# Mutating a nanobody against a Nitrospirota nucleotidyltransferase domain

The target was a polymerase beta nucleotidyltransferase domain-containing protein from Nitrospirota: MITIKDDVIAKLKSFLLGYDNAIFAFLFGSYAEGSVTRDSDLDIAIFFNSRPDIYMRNELRGELEKMLGKTADLVALNDASPVIRMQVLRKGILLVNKYPMVYNEFFVNTIKEYYDLKQNRKQIEENIFKGRIYA

The starting binder was a 121-residue nanobody: EVQLVESGGGLVQAGGFLRLSCELRGSTFSNYVMAWFRQAPGKEREFVAGMLDIAVYAEFVKGRFTISRDNAKSTVYLQMSSLKPEDTAIYFCARIELPPYGQPGGLKEYWGRGTQVTVSS

Computed backbone of the complex, before any changes:
């Protein structure tokens, strides 16, 4: 298992703390799960105060890549599906949380929407069982 | 370990009310969502209500049910009113722990055994 590099996480956390438009943010994917290879992308999920357009997202991604020396993928949690949001919550590392009330609301809503989605998929066709909660 | 014990279910006529309780045992962790789910025969378990700082409700029960928490008694409640036969189900309490700040950690979920609610017409 490849160990997550502490200096990458520290630089990312410091940057996000100073980035006013980030309300809370996660590191997820291979870096969070400890399965990093040298070609692994840095997966970052951010809940924004103001949703960035494509140009603002590209500029932010470019800044992150320059600072970190690694390819970065950026997910806006504001627009992410409940499946992606739940994956981030289950497997990600919470880096910053500037407004706990907003984060807490996001969390509770994600649980609600995720289970609503599983219910609909089960009734229409064979549902995805891989997301079964320890029941 | 964490244990969740539901109570307060029973048989009630349509239009009636019930108060479900969920007692938490063996827990000191403070950063978690308490939630109620339900499961009717032949259906998937579905979200009813959840609470941390604020309460969130499934669309189908909004306005009729209220989730609340009594930290002194380590108990979470679901106050149900205007009950309908469609609310007939086993109601489960769940505790869902938020990811630890700055650490890799799974989303930990704890489930009670459920309490039966039956609403007759």
């Amino acid at each position: 298992m490849i160990t997550i590099k502490d200096d990458v996480i520290a630089k990312l956390k410091s940057f996000l703390l100073g980035y006013d438009n980030a309300i809370f943010a996660f590191l997820f994917g291979s870096y969070a799960e400890g399965s990093v290879t040298r070609d692994s992308d840095l997966d970052i999920a951010i809940f924004f105060n103001s949703r960035p357009d494509i140009y603002m997202r590209n500029e932010l991604r470019g800044e992150l890549e320059k600072m970190l020396g690694k390819t970065a993928d950026l997910v806006a949690l504001n627009d992410a599906s409940p499946v992606i949001r739940m994956q981030v919550l289950r497997k990600g590392i919470l880096l910053v949380n500037k407004y706990p009330m907003v984060y807490n609301e996001f969390f509770v809503n994600t649980i609600k929407e995720y289970y609503d989605l599983k219910q609909n998929r089960k009734q229409i066709e064979e549902n995805i069982f891989k997301g079964r909660i320890y029941a | 370990e964490v244990q969740l014990v539901e109570s307060g279910g029973g048989l009630v006529q349509a239009g009636g009310f019930l108060r479900l309780s969920c007692e938490l045992r063996g827990s000191t962790f403070s950063n978690y969502v308490m939630a109620w789910f339900r499961q009717a025969p032949g259906k998937e378990r579905e979200f009813v209500a959840g609470m941390l700082d604020i309460a969130v409700y499934a669309e189908f029960v909004k306005g009729r049910f209220t989730i609340s928490r009594d930290n002194a008694k380590s108990t979470v409640y679901l106050q149900m009113s205007s009950l309908k036969p469609e609310d007939t189900a086993i109601y489960f309490c769940a505790r869902i722990e938020l990811p630890p700040y700055g650490q890799p950690g799974g989303l930990k979920e704890y489930w009670g055994r459920g309490t039966q609610v039956t609403v007759s017409s």

Numbering runs sequentially along each chain, without an antibody scheme. The target site comprised a helical face from Met101 to Gln119, a helical patch bearing Met86, Leu89 and Arg90, and a strand from Ile93 to Asn97. Each round was compared with the baseline, the best design so far. All structures and outcomes were computed rather than measured, and real binding may differ.

## 1. Y57R, G102K and G105L

Binder Tyr57 (CDR2) grazed target Lys112. In CDR3, Gly102 shared a backbone hydrogen bond with target Leu94, and Gly105 brushed target Arg90 and Gly92.

With these mutations, the complex was predicted to form far less readily. The binder could not be placed with confidence, so no contacts explained the result.

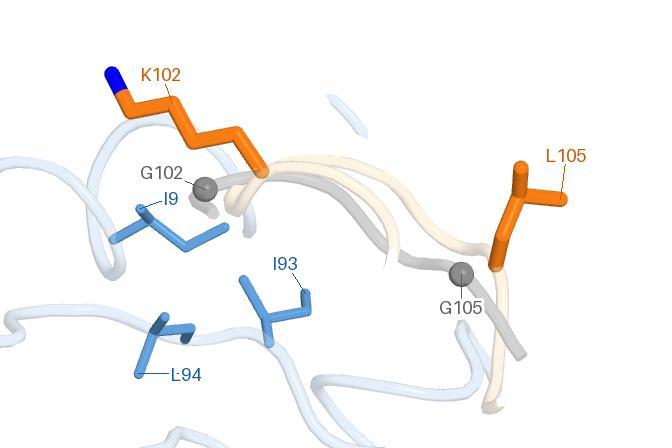
G102K and G105L near target Ile9, Ile93 and Leu94, with old side chains gray, new ones orange and target residues blue. Here and below, any dashes link polar atoms that lie close in one sampled model; some don't hold up in repeat predictions, and the text doesn't count them.

## 2. I54V, L107Q and E109S

Binder Ile54 (CDR2) rested against target Glu105. In CDR3, Leu107 lay against target Arg90 and Phe107, while Glu109 formed a salt bridge with that arginine.

The combined effect was to reduce predicted binding. Binder Gln107 hydrogen-bonded to target Arg90 but left target Phe107, the salt bridge vanished, and binder Val54 only skimmed target Met101. The new hydrogen bonds apparently did not repay these losses.

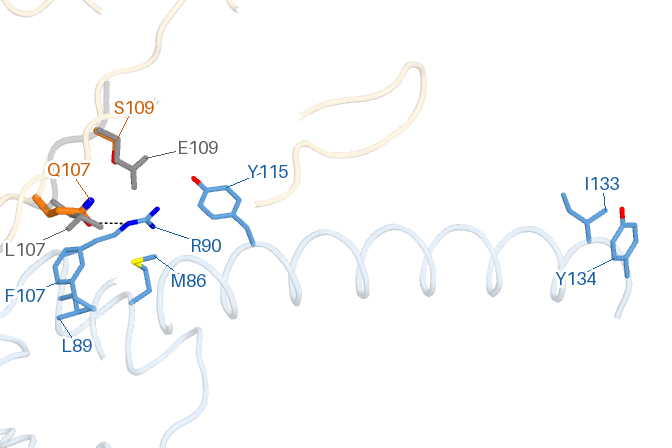
L107Q and E109S with target residues including Arg90, Phe107 and Tyr115.

## 3. L98P

Binder Leu98, in CDR3, leaned on the rings of target Tyr103 and Phe107.

The L98P variant was a stronger predicted binder and became the baseline. The proline retained only target Phe107, but binder Leu107 gained target Met86 and a backbone hydrogen bond to target Leu89, and binder Glu109 hydrogen-bonded to target Tyr115. Proline restricts the backbone and may have held the loop in a better-fitting shape.

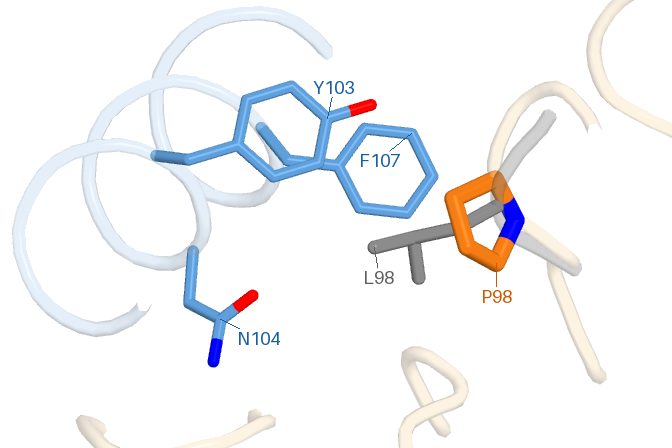
L98P beside target Tyr103, Asn104 and Phe107.

## 4. L107M

Binder Leu107 now nestled among target Met86, Leu89, Arg90 and Phe107, its backbone bonded to Leu89.

The modelled interface after L107M was plausibly as stable as before, and the baseline kept leucine. Methionine reproduced every contact, probably because it is similarly sized and nonpolar.

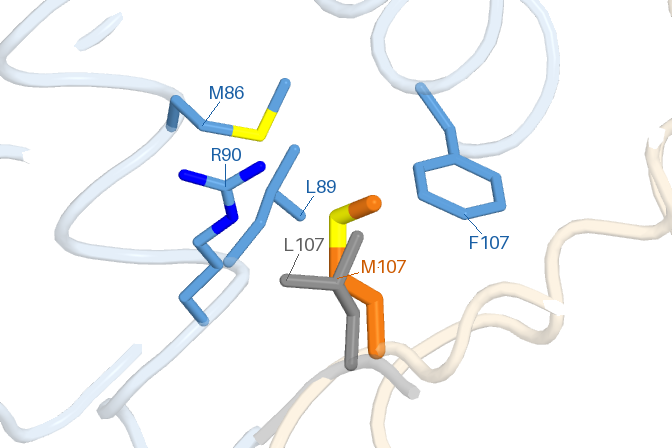
L107M among target Met86, Leu89, Arg90 and Phe107.

## 5. D53N, E97D and L107M

Binder Asp53 (CDR2) lay against and hydrogen-bonded to target Asn104. In CDR3, Glu97 grazed target Phe107, and Leu107 occupied the patch just described.

This set seemed to help predicted binding, and all three mutations joined the baseline. Binder Asn53 stayed against target Asn104 but now bonded to the backbone of target Met101, while the contacts at binder positions 97 and 107 were unchanged. Binder Phe47 and Pro98 gained target Tyr115 and Tyr103, respectively, although binder Glu109 lost its hydrogen bond.

Since L107M alone had been neutral, the gain probably involved D53N, E97D or both. Asparagine, unlike aspartate, can donate a side-chain hydrogen bond to a backbone carbonyl, but neither mutation was tested alone.

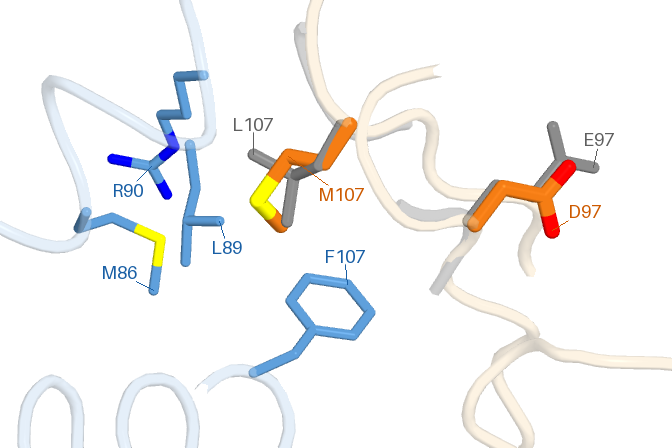
L107M and E97D with target Met86, Leu89, Arg90 and Phe107.

## 6. M107H

Binder Met107 contacted target Met86, Leu89, Arg90 and Phe107.

With histidine there, the complex was expected to form far less readily. Contact with target Met86 disappeared while the other three persisted, and CDR2 lost its bond to target Met101 and one contact with target Val108. A rigid, polar ring probably fitted this largely nonpolar patch less well than leucine or methionine.

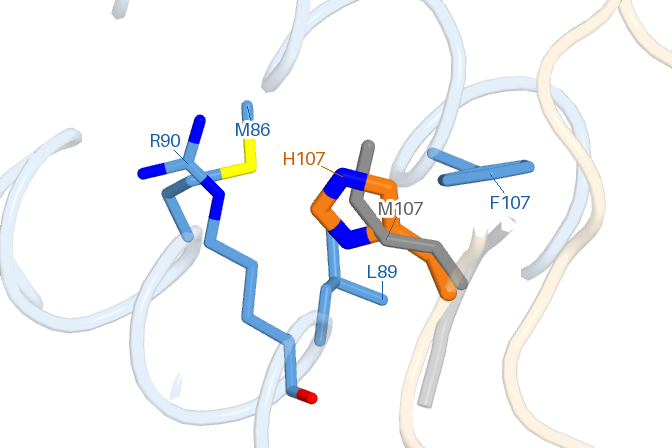
M107H among target Met86, Leu89, Arg90 and Phe107.

## 7. P100R

Binder Pro100, in CDR3, made only glancing contact with target Leu94.

P100R essentially left predicted binding as it was and was not retained. The arginine was equally peripheral. CDR3 lost its hydrogen bonds to target Leu94 and Leu95 and its contact with target Ile93. Possibly in compensation, binder Glu59 gained a salt bridge to target Lys112, and binder Pro99 a hydrogen bond to target Tyr103.

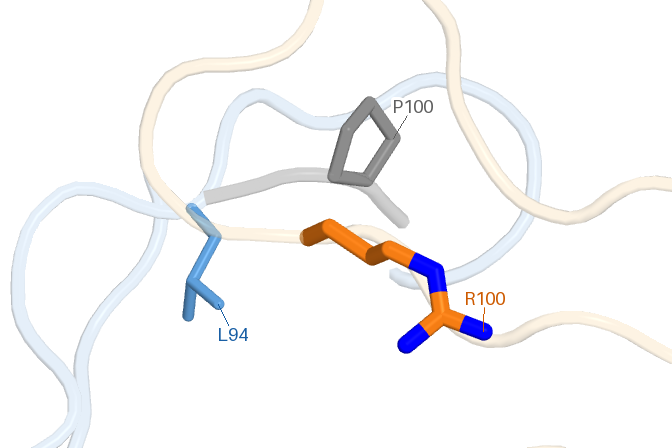
P100R beside target Leu94.

## 8. N31H, N53D and G106P

Binder Asn31 (CDR1) hydrogen-bonded to target Asn104, Asn53 bonded to the target's Met101 backbone, and Gly106 (CDR3) brushed target Leu89, Arg90 and Gly92.

This variant was a weaker predicted binder than the baseline. Binder His31 only skimmed target Asn104, binder Asp53 bonded to that asparagine instead of Met101, and binder Pro106 remained marginal. Binder Val33 and Ile54 lost target Val108, though binder Leu52 gained it. The altered hydrogen bonding may have shifted the nanobody along the helix.

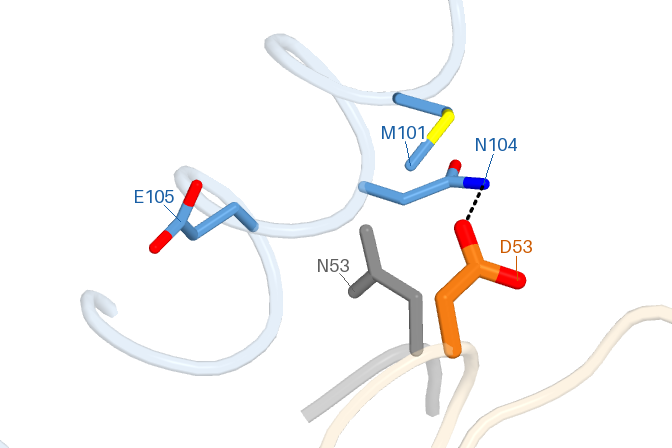
N53D near target Met101, Asn104 and Glu105.

## 9. V33T, P98K and P99R

Binder Val33 (CDR1) met target Phe107, Val108 and Ile111. In CDR3, Pro98 lay against target Tyr103 and Phe107, and Pro99 against target Phe26 and Leu89.

The modelled interface was plausibly much less stable. Binder Thr33 kept only target Phe107, and binder Arg99 found no steady partner. Binder Lys98 retained both rings and added a hydrogen bond to target Asn104. Lost nonpolar contact and a looser loop were likely causes, though the mutations could not be separated.

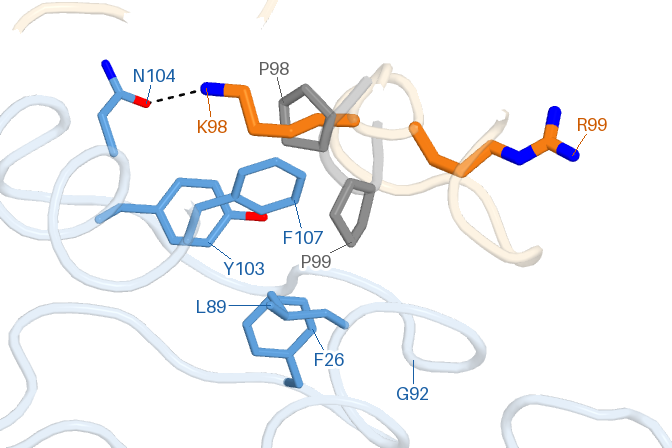
P99R and P98K with target residues including Phe26, Leu89, Tyr103 and Phe107.

## 10. I54V, Y101P and G102F

Binder Ile54 touched target Glu105 and Val108. Binder Tyr101 lay along target Leu94, Leu95 and Val96, hydrogen-bonding to the Leu95 backbone, while binder Gly102 bonded to Leu94.

These mutations seemed to hurt predicted binding. Binder Phe102 kept the backbone bond and reached target Lys13 and Leu95. However, Pro101 nearly left the strand, Val54 lost both partners, and Asn53 disengaged from the target. Proline lacks both tyrosine's broad ring and a backbone hydrogen-bond donor, which may have contributed.

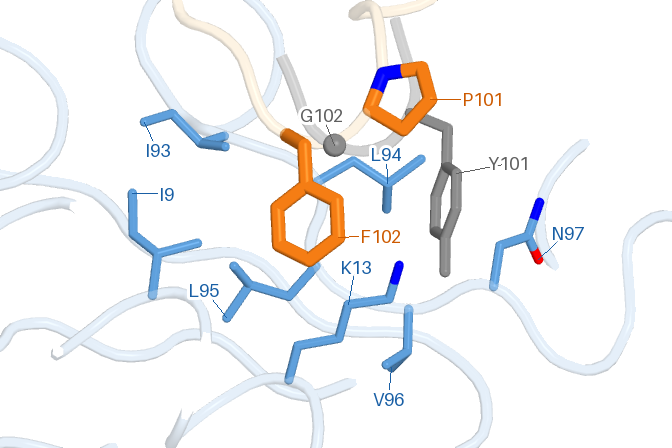
G102F and Y101P near target Lys13 and the Ile93 to Asn97 strand.

## 11. Y57R, Q103P and G106D

All three binder residues touched the target lightly: Tyr57 at Lys112 and Asp116, Gln103 at Ile93, and Gly106 at Leu89, Arg90 and Gly92.

The mutated binder was predicted to form the complex far less readily. Its Arg57 gained a backbone hydrogen bond to target Lys112, Pro103 stayed marginal, and Asp106 had no steady contact. Binder Met107 lost its bond to target Leu89, suggesting a distorted CDR3, but the contacts hardly explained so large a drop.

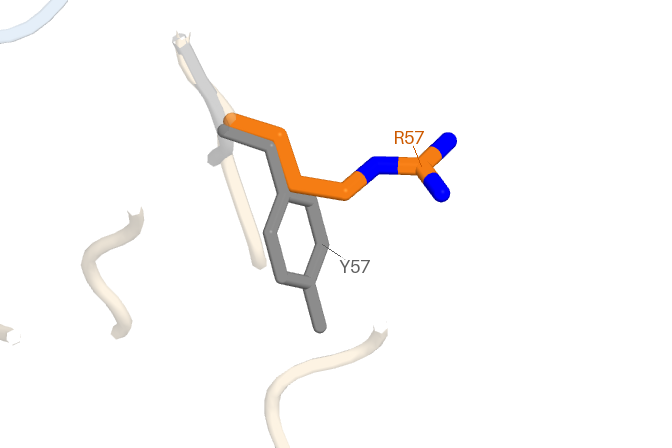
Y57R, with no target residue close enough to be drawn.

## 12. I54V, Y101L and G102F

As before, binder Ile54 touched target Glu105 and Val108, while binder Tyr101 and Gly102 held the target strand.

Together, the mutations reduced predicted binding. Binder Leu101 preserved the nonpolar strand contacts but not the hydrogen bond to target Leu95, and binder Phe102 behaved as in round 10. Binder Val54 and Asn53 again came away from the target. Restoring nonpolar bulk at position 101 was thus insufficient, perhaps because CDR2 remained loose.

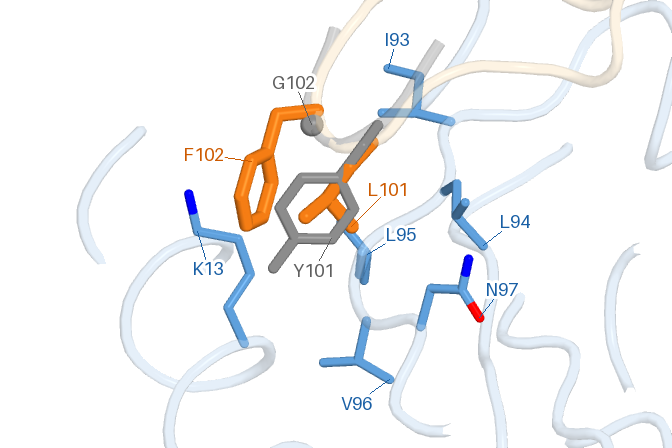
Y101L and G102F near target Lys13, Leu94, Leu95 and Val96.

## 13. P98G, G106N and E109G

Binder Pro98 rested against target Tyr103 and Phe107. Binder Gly106 and Glu109 both grazed target Arg90 and other residues nearby.

This variant was a far weaker predicted binder. Its Gly98 only brushed the two rings, Asn106 stayed peripheral, Gly109 had no steady partner, and Met107 lost its bond to target Leu89. Two new glycines may have made CDR3 too flexible.

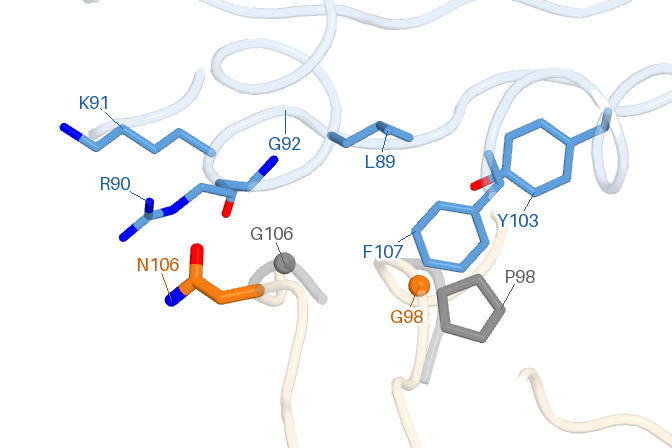
P98G and G106N with target residues including Leu89, Arg90, Tyr103 and Phe107.

## 14. M107L

Binder Met107 sat among target Met86, Leu89, Arg90 and Phe107.

After M107L, the modelled interface was plausibly just as stable, and methionine stayed. Leucine made the same contacts, supporting the inference that the two were interchangeable and that L107M had contributed little in round 5.

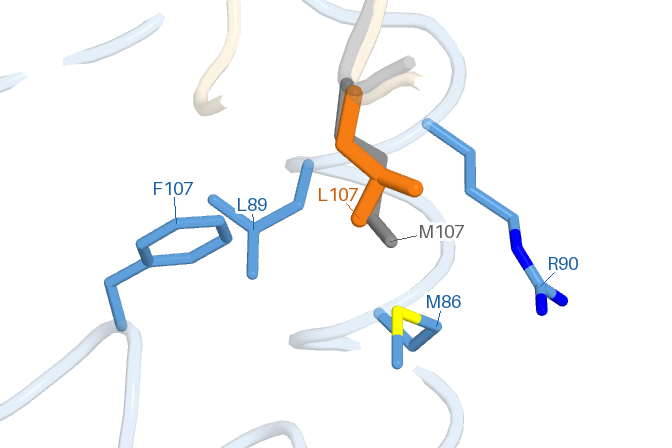
M107L among target Met86, Leu89, Arg90 and Phe107.

## 15. I96V

Binder Ile96, near the start of CDR3, pressed against target Phe107 and Ile111.

This mutation seemed to hurt predicted binding. Valine kept both partners, but binder Phe47 lost target Tyr115 and binder Ile54 lost target Val108. Removing one methylene group may have loosened the fit along the helix.

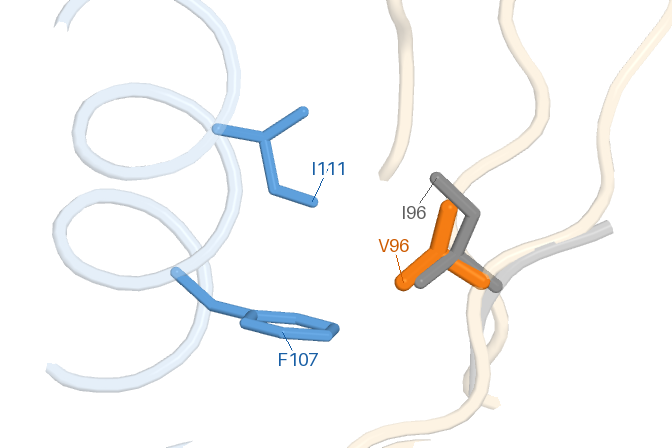
I96V beside target Phe107 and Ile111.

## What the predictions favor

The best design arose in round 5 and carried D53N, E97D, L98P and L107M. It had a confidently modelled interface and was predicted to bind far better than the starting nanobody.

Its sequence was: EVQLVESGGGLVQAGGFLRLSCELRGSTFSNYVMAWFRQAPGKEREFVAGMLNIAVYAEFVKGRFTISRDNAKSTVYLQMSSLKPEDTAIYFCARIDPPPYGQPGGMKEYWGRGTQVTVSS

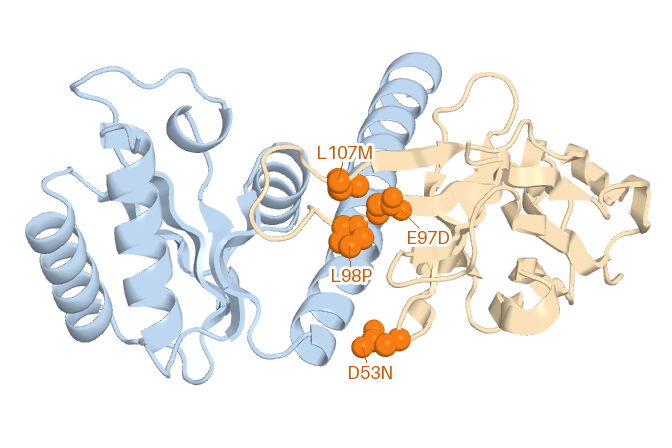
The final complex, with the target pale blue, the binder pale orange and side chains differing from the start as orange spheres.

The predictions favor nonpolar coverage of target Phe107, Val108, Ile111 and Tyr115, supplied by binder Val33, Phe37, Phe47, Ile54 and Ile96. In CDR3 they favor proline at position 98 and leucine or methionine at 107, facing target Met86 and Leu89. Less certainly, they support binder Pro99 against target Phe26, Tyr101 and Gly102 along the target strand, and Asn31 and Asn53 as hydrogen-bonding partners for target Asn104 and Met101. Binder position 100 tolerated arginine.

The clearest changes to avoid are histidine at binder position 107 and valine at 96. Designs containing I54V or Y57R, or replacing Gly102 or Gly106, also always fared worse in the predictions, although those mutations were only tested in combination.